# Side-chain requirements of a nanobody designed against ribosomal-protein-serine acetyltransferase

The site on this gammaproteobacterial ribosomal-protein-serine acetyltransferase posed a problem of mixed chemistry. Across its helices, strands and loops, aromatic and aliphatic side chains lay among amides, acids and bases. A binder had to cover the nonpolar surface without stripping polar groups of water and leaving them unpaired.

Target sequence: MTETIKVSESLELHAVAESHVTPLYQLICKNKTWLQQSLNWPQFVQSEEDTRKTVQGNVMLHQRGYAKMFMIFKEDELIGVISFNRIEPLNKTAEIGYWLDESHPGAGDHFSGAAGIDSSLRSVW

Starting nanobody sequence: QVQLVESGGGLVQAGGTLKLSCAASGSTFFILAMAWYRQAPGKQRELVASIISSGRTNYADSVKGRFTISKDNAENTLYLRMNSLKPEDTAVYYCKAFVLVAISGTDYWGQGTQVTVSS

Predicted starting complex, target first:
């Protein structure tokens, strides 16, 4: 059963699932150039199969509670990703971060308290 | 958490062959890419070859045609077959794994294995 979290009237979080592979790959490709300015992995996403492996792994982590990965939907359109990692190396803090489609930056206002493309929080992790 | 252990280095005459191995353990399912790097004395660490989870490979120009990277997914082991070795290939060779969990990417490194090519 797919876990869904309603954030606002127009925004929902959907737990990562196999059906997200194709639209997620397309979204990454659309945003690759600017995502590479802040993230170190977009260069490794060169085919849909690369995204499929990532999705399948995160479905497993989500089901087992090791990490929670959600697709961000505006109405029926996939516009980004938010994740909750239970990474507590030295001080027992969780990593919470997200990225959004370049054309939807206003949606980030709904994730107050989470790191957007905020490398400072991820650096601590 | 991923741990990487290299083996297979050693002393070899120019023109010889070596096969390096890198055994990965831990949370290996999330490895998106693996690579071999090398660092010669007084030089910066440089990429030698890489392989991504889909199987696509990339090589530094200096090793194309001589080196072959491969991965055994069942054993979680990365290989580098090095043919036609030259003295300038002398370096410590490091295995790297890039792990991506959700949006968080992390590099893991092995301790390295010495390759020495005598003239």
């Amino acid at each position: 059963m797919t876990e869904t979290i309603k954030v606002s009237e127009s925004l929902e979080l959907h737990a990562v699932a196999e059906s997200h592979v194709t639209p997620l790959y397309q979204l990454i490709c659309k945003n690759k150039t600017w995502l590479q300015q802040s993230l170190n992995w977009p260069q490794f996403v060169q085919s849909e199969e690369d995204t499929r492996k990532t999705v399948q792994g995160n479905v497993m982590l989500h089901q087992r509670g090791y990490a929670k990965m959600f697709m961000i939907f505006k109405e029926d359109e996939l516009i980004g990703v938010i994740s909750f990692n239970r990474i507590e190396p030295l001080n027992k803090t969780a990593e919470i971060g997200y990225w959004l489609d370049e054309s939807h930056p206003g949606a980030g206002d709904h994730f107050s308290g989470a790191a957007g493309i905020d490398s400072s929080l991820r650096s601590v992790w | 958490q991923v741990q990487l252990v290299e083996s297979g280095g050693g002393l070899v005459q120019a023109g010889g062959t070596l096969k390096l191995s890198c055994a990965a353990s831990g949370s290996t399912f999330f490895i998106l890419a693996m690579a071999w790097y090398r660092q010669a004395p007084g030089k910066q660490r440089e990429l030698v070859a890489s392989i991504i989870s889909s199987g696509r490979t990339n090589y530094a120009d200096s090793v194309k045609g001589r080196f072959t990277i491969s991965k055994d997914n069942a054993e979680n082991t990365l290989y580098l077959r090095m043919n036609s070795l030259k003295p300038e290939d002398t370096a410590v060779y490091y295995c790297k794994a890039f792990v991506l969990v959700a949006i968080s990417g992390t590099d893991y490194w092995g301790q390295g294995t010495q390759v020495t090519v005598s003239s």

Residues were numbered sequentially along each chain, not by an antibody scheme. Each design was made from, and compared with, the best one so far, termed the parent. All structures and effects described here were predicted by computation, and none was tested experimentally.

## 1. S104R

It would seem that S104R left predicted affinity about where it was. The starting nanobody could not be placed reliably on the target, whereas the new Arg104 in CDR3 lay against target Asn85 and formed a salt bridge with Glu95. That pairing brought no evident net benefit, and the mutation was not kept.

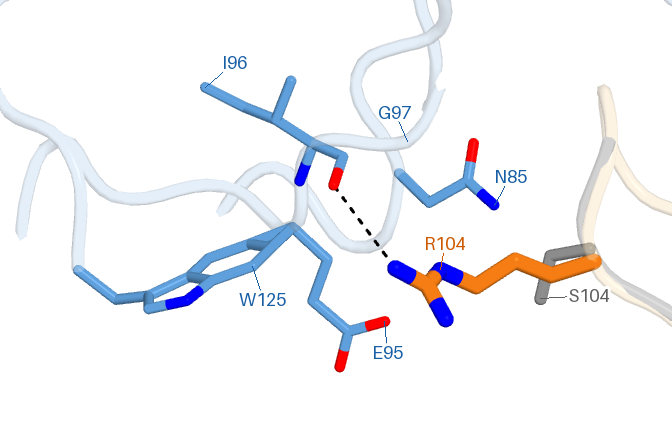
S104R near target Asn85 and Glu95, with the old side chain in gray, the new one in orange and target residues in blue. Each close-up shows one of several predicted models, with close polar atoms joined by dashes; only those that persist from model to model count as bonds in the text.

## 2. F30E and A102D

When F30E and A102D were put into the binder, predicted affinity fell. Acids replaced nonpolar side chains in CDR1 and CDR3. Carboxylates are costly to bury, but neither parent nor variant had a dependable binding mode, so contacts could not explain the decline. Both mutations were dropped.

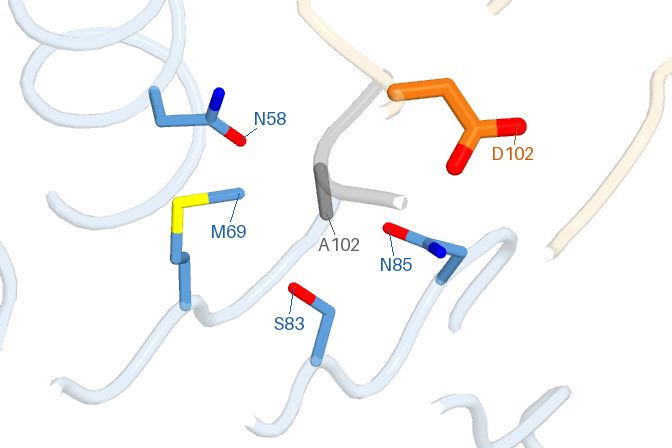
A102D with target Asn58, Met69, Ser83 and Asn85.

## 3. I103R

Predicted affinity for the I103R variant went down. A branched hydrocarbon in CDR3 became a long cationic side chain. Placement was uncertain before and after, leaving the cause unresolved, and the parent was retained.

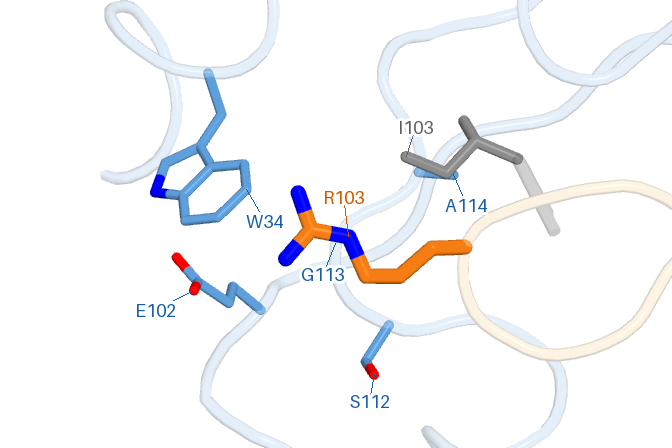
I103R, with the old binder laid onto the new pose, near target Trp34, Glu102 and Ser112.

## 4. V101L and I103M

Together, V101L and I103M appeared to leave modelled affinity essentially unchanged. Both altered the shape of CDR3 side chains while preserving their nonpolar character. The binder still lacked a well-defined position on the target, and neither mutation was carried forward.

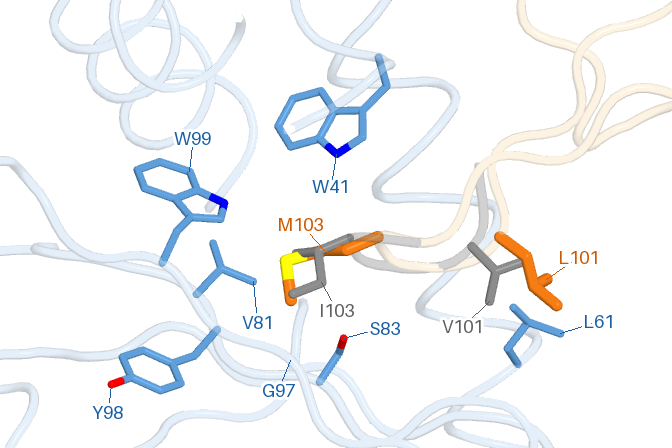
V101L and I103M with target Trp41, Leu61, Val81, Tyr98 and Trp99.

## 5. L32Q and L100A

With L32Q and L100A introduced, computed affinity decreased. A CDR1 leucine became polar and a CDR3 leucine was cut back to a methyl group. Lost hydrophobic surface was a plausible cause, although no trustworthy contacts were available to support it. The starting sequence remained the parent.

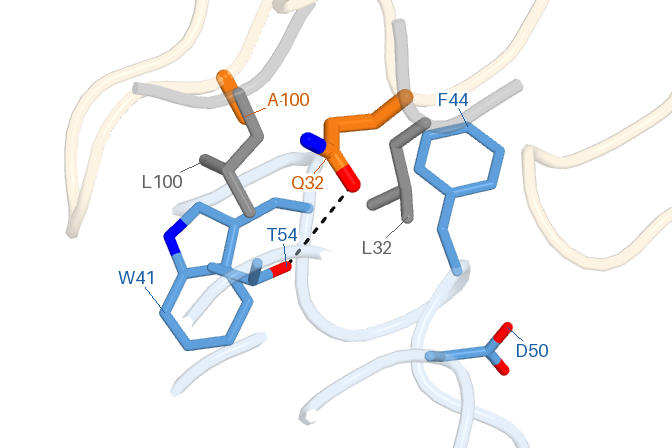
L32Q and L100A with target Trp41, Phe44, Asp50 and Thr54.

## 6. F98L

Predicted affinity for the F98L variant went up sharply. With phenylalanine at this CDR3 position the complex had been ill defined; with leucine it was resolved, and binder Leu98 nestled against target Asn40, Trp41 and Phe44. The smaller, more flexible side chain probably fitted this aromatic patch better than a rigid ring. This design became the parent.

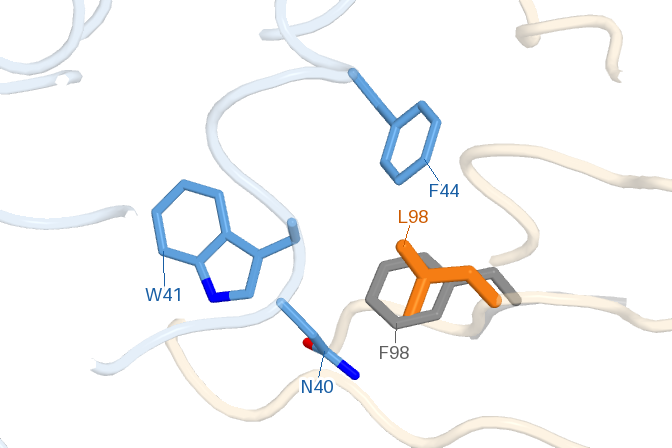
F98L with target Asn40, Trp41 and Phe44.

## 7. A102G and S104R

It would seem that A102G and S104R left predicted affinity higher. Binder Gly102 kept alanine's backbone hydrogen bond to target Asn58 but gave up its contact with Met69. Binder Ser104 had only grazed target Trp41 and Asn85, whereas Arg104 formed a salt bridge with Glu95, close to the like charge of Arg86. Binder Ile103 also gained a backbone hydrogen bond to target Ser83, suggesting that the loop sat more favorably against the strands. The individual contributions were not separated in this parent, and both mutations were carried forward.

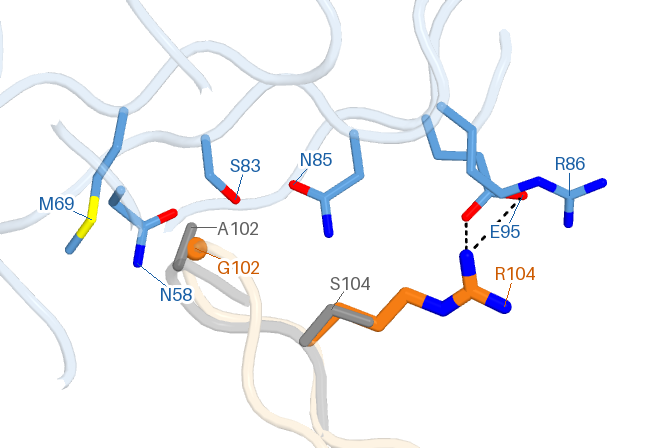
A102G and S104R with target Asn58, Met69, Ser83, Arg86 and Glu95.

## 8. I103L and G105E

When I103L and G105E were introduced, modelled affinity fell. Binder Leu103 kept nonpolar contacts around target Val81, Tyr98 and Trp99 and reached others, but lost isoleucine's backbone hydrogen bonds to Trp41 and Ser83. Binder Gly105 had bonded to target Asn40 through its backbone; Glu105 lay along Leu39, Asn40 and Trp41, bonding to the backbone of the latter two. Binder Leu32 gained target Trp41, while binder Leu100 lost target Thr54. The new contacts may not have repaid the disturbed backbone pairing, and the parent was kept.

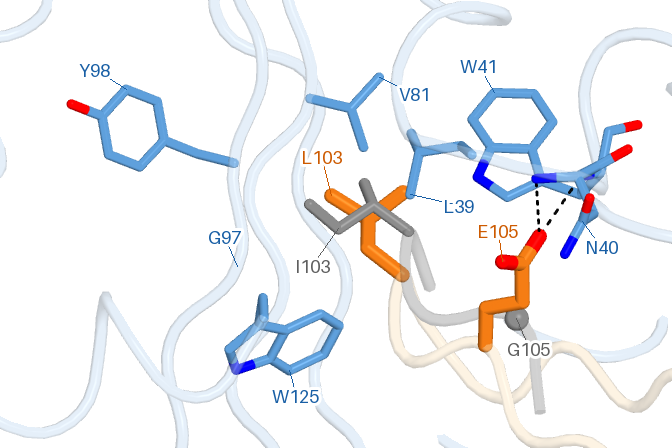
I103L and G105E with target Leu39, Asn40, Trp41, Val81 and Tyr98.

## 9. V101T and R104K

Predicted affinity for the variant with V101T and R104K went up. Binder Thr101 preserved valine's backbone hydrogen bond to target Asn85 and rested against that polar residue instead of Leu61. Binder Lys104 only brushed target Asn85 and Glu95, losing both the salt bridge and the close approach to Arg86.

Elsewhere, binder Ser27 met target Tyr66, and binder Thr28 met target Met60 and Arg64, while binder Phe29, Phe30 and Ala33 lost target Gly57, Leu61 and Phe44, respectively. Reduced repulsion or the CDR1 rearrangement could have helped, but neither mutation could be credited alone. Both entered the parent.

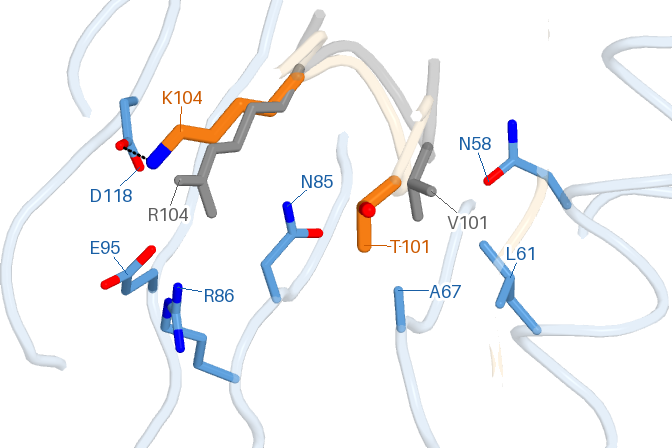
V101T and R104K with target Leu61, Asn85, Arg86 and Glu95.

## 10. S27T and T28I

The mutations S27T and T28I seemed to leave computed affinity about level. Binder Thr27 touched target Tyr66 more lightly than serine had. Binder Ile28 still covered target Met60, Arg64 and Tyr66 but lacked threonine's hydrogen bond to Tyr66. New contacts from binder Ala33 and Lys104 to target Phe44 and Glu95, respectively, may have compensated. Neither mutation was adopted.

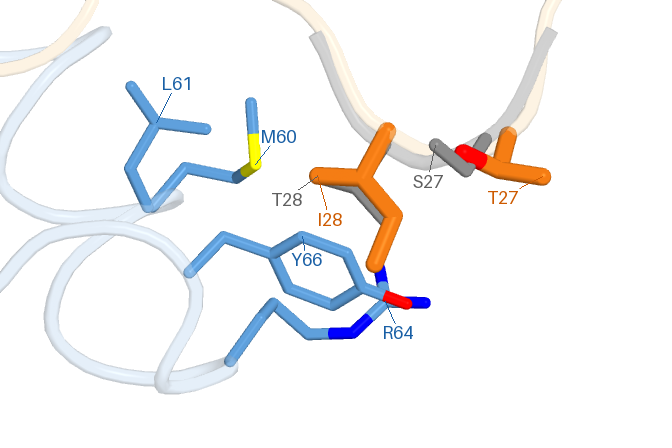
S27T and T28I with target Met60, Leu61, Arg64 and Tyr66.

## 11. L100F

When L100F was put into the binder, predicted affinity held. The ring kept leucine's contacts with target Trp41 and Thr54 and extended to Asn58. Among other shifts, binder Leu32 moved from target Trp41 to Thr54, binder Thr101 gained a hydrogen bond to target Asn85, and binder Ile103 lost its backbone bond to target Ser83. Gains and losses apparently balanced, and the parent was unchanged.

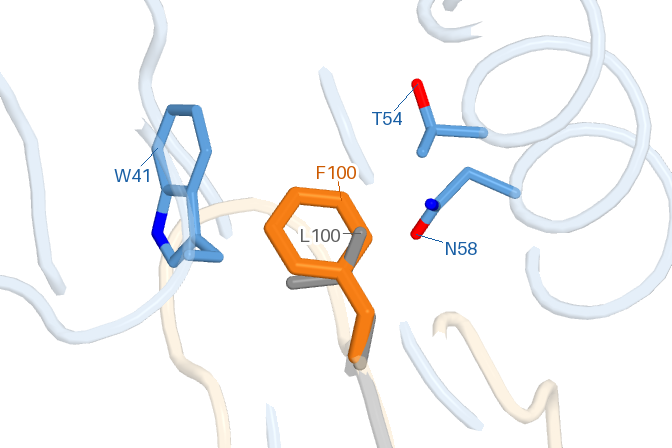
L100F with target Trp41, Thr54 and Asn58.

## 12. G102S

Predicted affinity for the G102S variant went down steeply. Binder Ser102 lost glycine's backbone hydrogen bond to target Asn58 and made only glancing contact with Ser83, Asn85 and Gly97. Binder Ser27, Thr28 and Ser53 also parted from target Tyr66, Met60 and Lys53, respectively. Because alanine had earlier supported the Asn58 bond, the added hydroxyl was a likelier cause than the mere presence of a side chain. Glycine was retained.

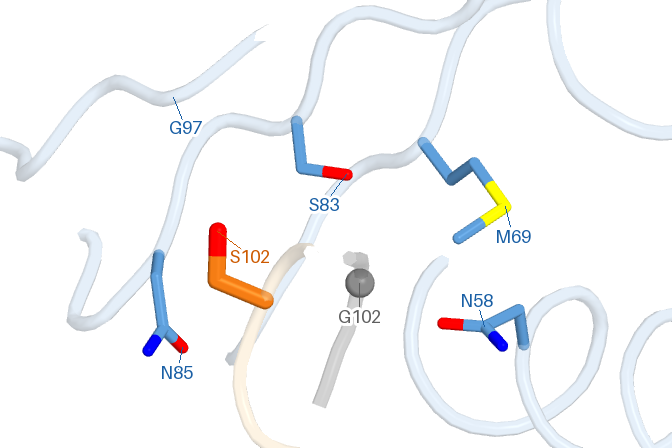
G102S with target Asn58, Ser83, Asn85 and Gly97.

## 13. S54Y and D107L

It would seem that S54Y and D107L left predicted affinity far lower. In the parent, CDR2 Ser54 sat against target Asp50 and hydrogen-bonded to it, while CDR3 Asp107 skimmed target Asn40. The variant could not be positioned reliably. Tyrosine may have been too bulky beside Asp50, but an effect of removing the binder's acid could not be excluded. Both mutations were discarded.

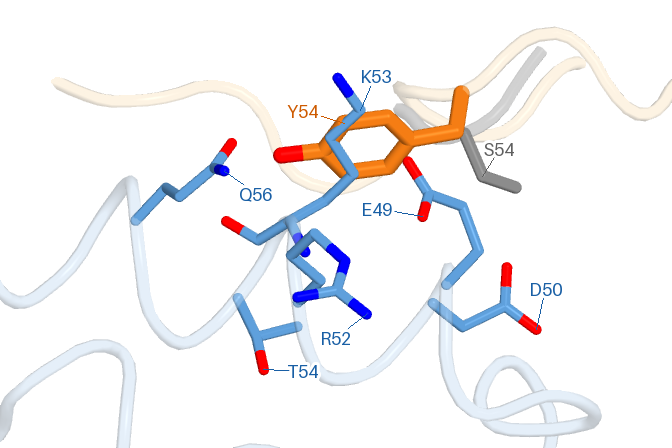
S54Y, with the variant laid onto the parent's pose, near target Glu49, Asp50 and Lys53.

## 14. L98P and G102P

On introduction of L98P and G102P, modelled affinity fell greatly. Binder Leu98 had contacted target Asn40, Trp41 and Phe44, and the binder's Gly102 backbone had bonded to target Asn58; no credible binding mode remained. Proline restricts the backbone and lacks an amide hydrogen, so either mutation could have distorted CDR3. The parent was kept.

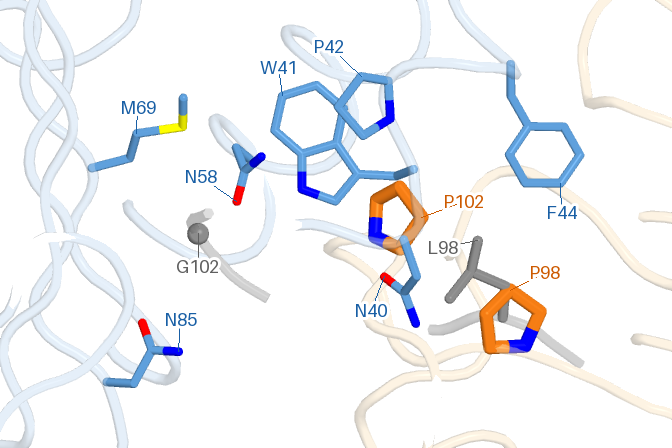
L98P and G102P, with the variant laid onto the parent's pose, near target Asn40, Trp41, Phe44 and Asn58.

## 15. F29Y and F30A

Predicted affinity for the variant with F29Y and F30A stayed about the same. Binder Phe29 had scarcely reached target Met60 and Leu61, whereas Tyr29 engaged both, along with Gly57, Tyr66 and Arg64, to which it hydrogen-bonded. Binder Ala30 kept target Gly57 but lost phenylalanine's contacts with Lys53 and Thr54. Binder Leu32 and Ala33 gained contacts as Ser27 and Thr28 lost some. One ring's new interactions may have offset removal of the other. Neither mutation was retained.

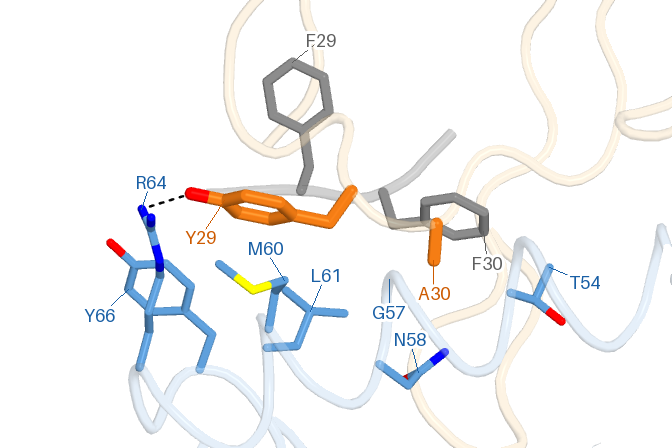
F29Y and F30A with target Thr54, Gly57, Met60, Leu61, Arg64 and Tyr66.

## 16. S54P and G105A

Together, S54P and G105A appeared to leave computed affinity much lower. Proline removed the hydroxyl of binder Ser54, the hydrogen-bond partner of target Asp50. Alanine added bulk at binder Gly105, whose backbone had bonded to target Asn40. Either could have disrupted a close fit, but the variant's placement was too uncertain to tell, and the parent stood.

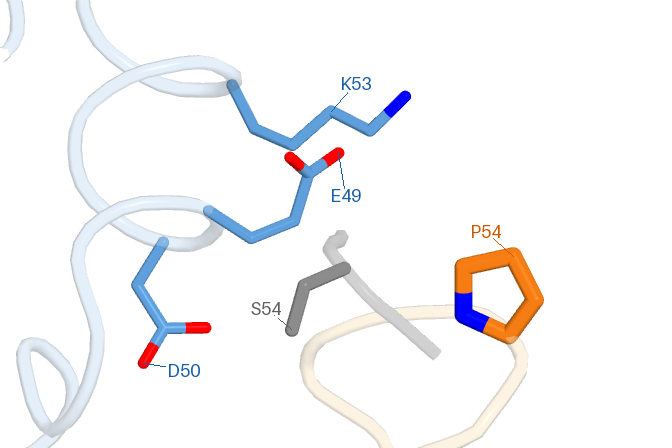
S54P, with the variant laid onto the parent's pose, near target Glu49, Asp50 and Lys53.

## 17. F30Y

When F30Y was put into the binder, predicted affinity fell sharply. Binder Phe30 had lain across target Lys53, Thr54 and Gly57, whereas Tyr30 sat farther along the helix, at Gly57 and Leu61. Binder Ser27 lost target Tyr66, and binder Thr28 lost target Met60 and Arg64, despite gains at binder Phe29, Ala33 and Ile52. Since alanine had been tolerated alongside F29Y, difficulty accommodating the hydroxyl seemed more likely than an absolute need for phenylalanine. The mutation was rejected.

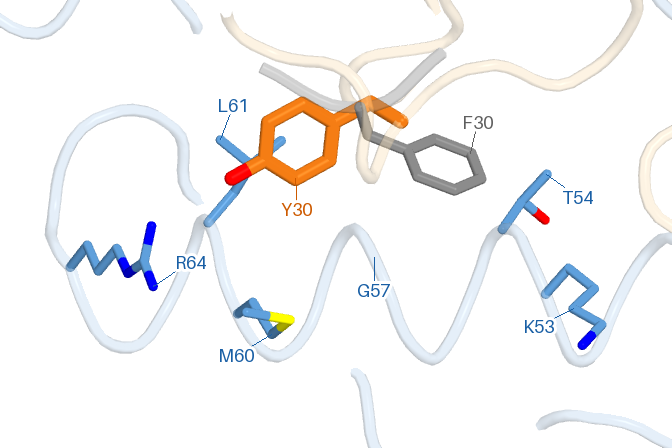
F30Y with target Lys53, Thr54, Gly57 and Leu61.

## The final design and what the target favored

Design 9 was the best overall, with predicted affinity far above that of the starting nanobody. Its net mutations were F98L, V101T, A102G and S104K.

Final sequence: QVQLVESGGGLVQAGGTLKLSCAASGSTFFILAMAWYRQAPGKQRELVASIISSGRTNYADSVKGRFTISKDNAENTLYLRMNSLKPEDTAVYYCKALVLTGIKGTDYWGQGTQVTVSS

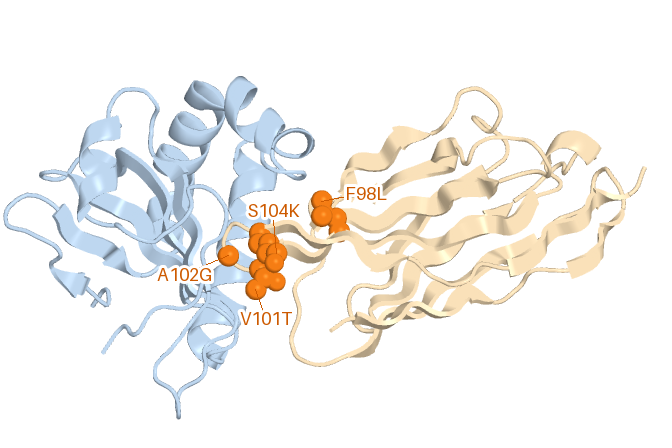
The whole final complex, with the target in pale blue, the binder in pale orange and side chains that differ from the start as orange spheres.

The predictions favored a CDR3 combining nonpolar contact with backbone hydrogen bonding. The clearest preference was for leucine over phenylalanine at binder position 98, facing target Trp41 and Phe44 alongside binder Leu32. Position 100 accepted either leucine or phenylalanine. Binder Thr101, Gly102, Ile103 and Gly105 supplied backbone bonds to target Asn85, Asn58, Trp41 with Ser83, and Asn40, respectively, while the isoleucine side chain met target Val81, Tyr98 and Trp99. A salt bridge from binder position 104 was dispensable.

Along the target's helical surface, the favored binder placed Phe30 against target Lys53, Thr54 and Gly57, although Ala30 paired with Tyr29 served comparably. Binder position 28 accepted threonine or isoleucine against target Met60, Arg64 and Tyr66. In CDR2, Ile52 covered target Phe44, while the small, polar Ser54 and cationic Arg56 complemented target Asp50.

The predictions argued most directly against serine at binder position 102, tyrosine at 30 and, in the starting sequence, arginine at 103. Loop prolines, acids at 30 and 102, loss of the leucines at 32 and 100, and larger residues at 54 or 105 were also disfavored, though only in paired mutations. Overall, the models rewarded close fit and preserved backbone hydrogen bonds more than added bulk or charge.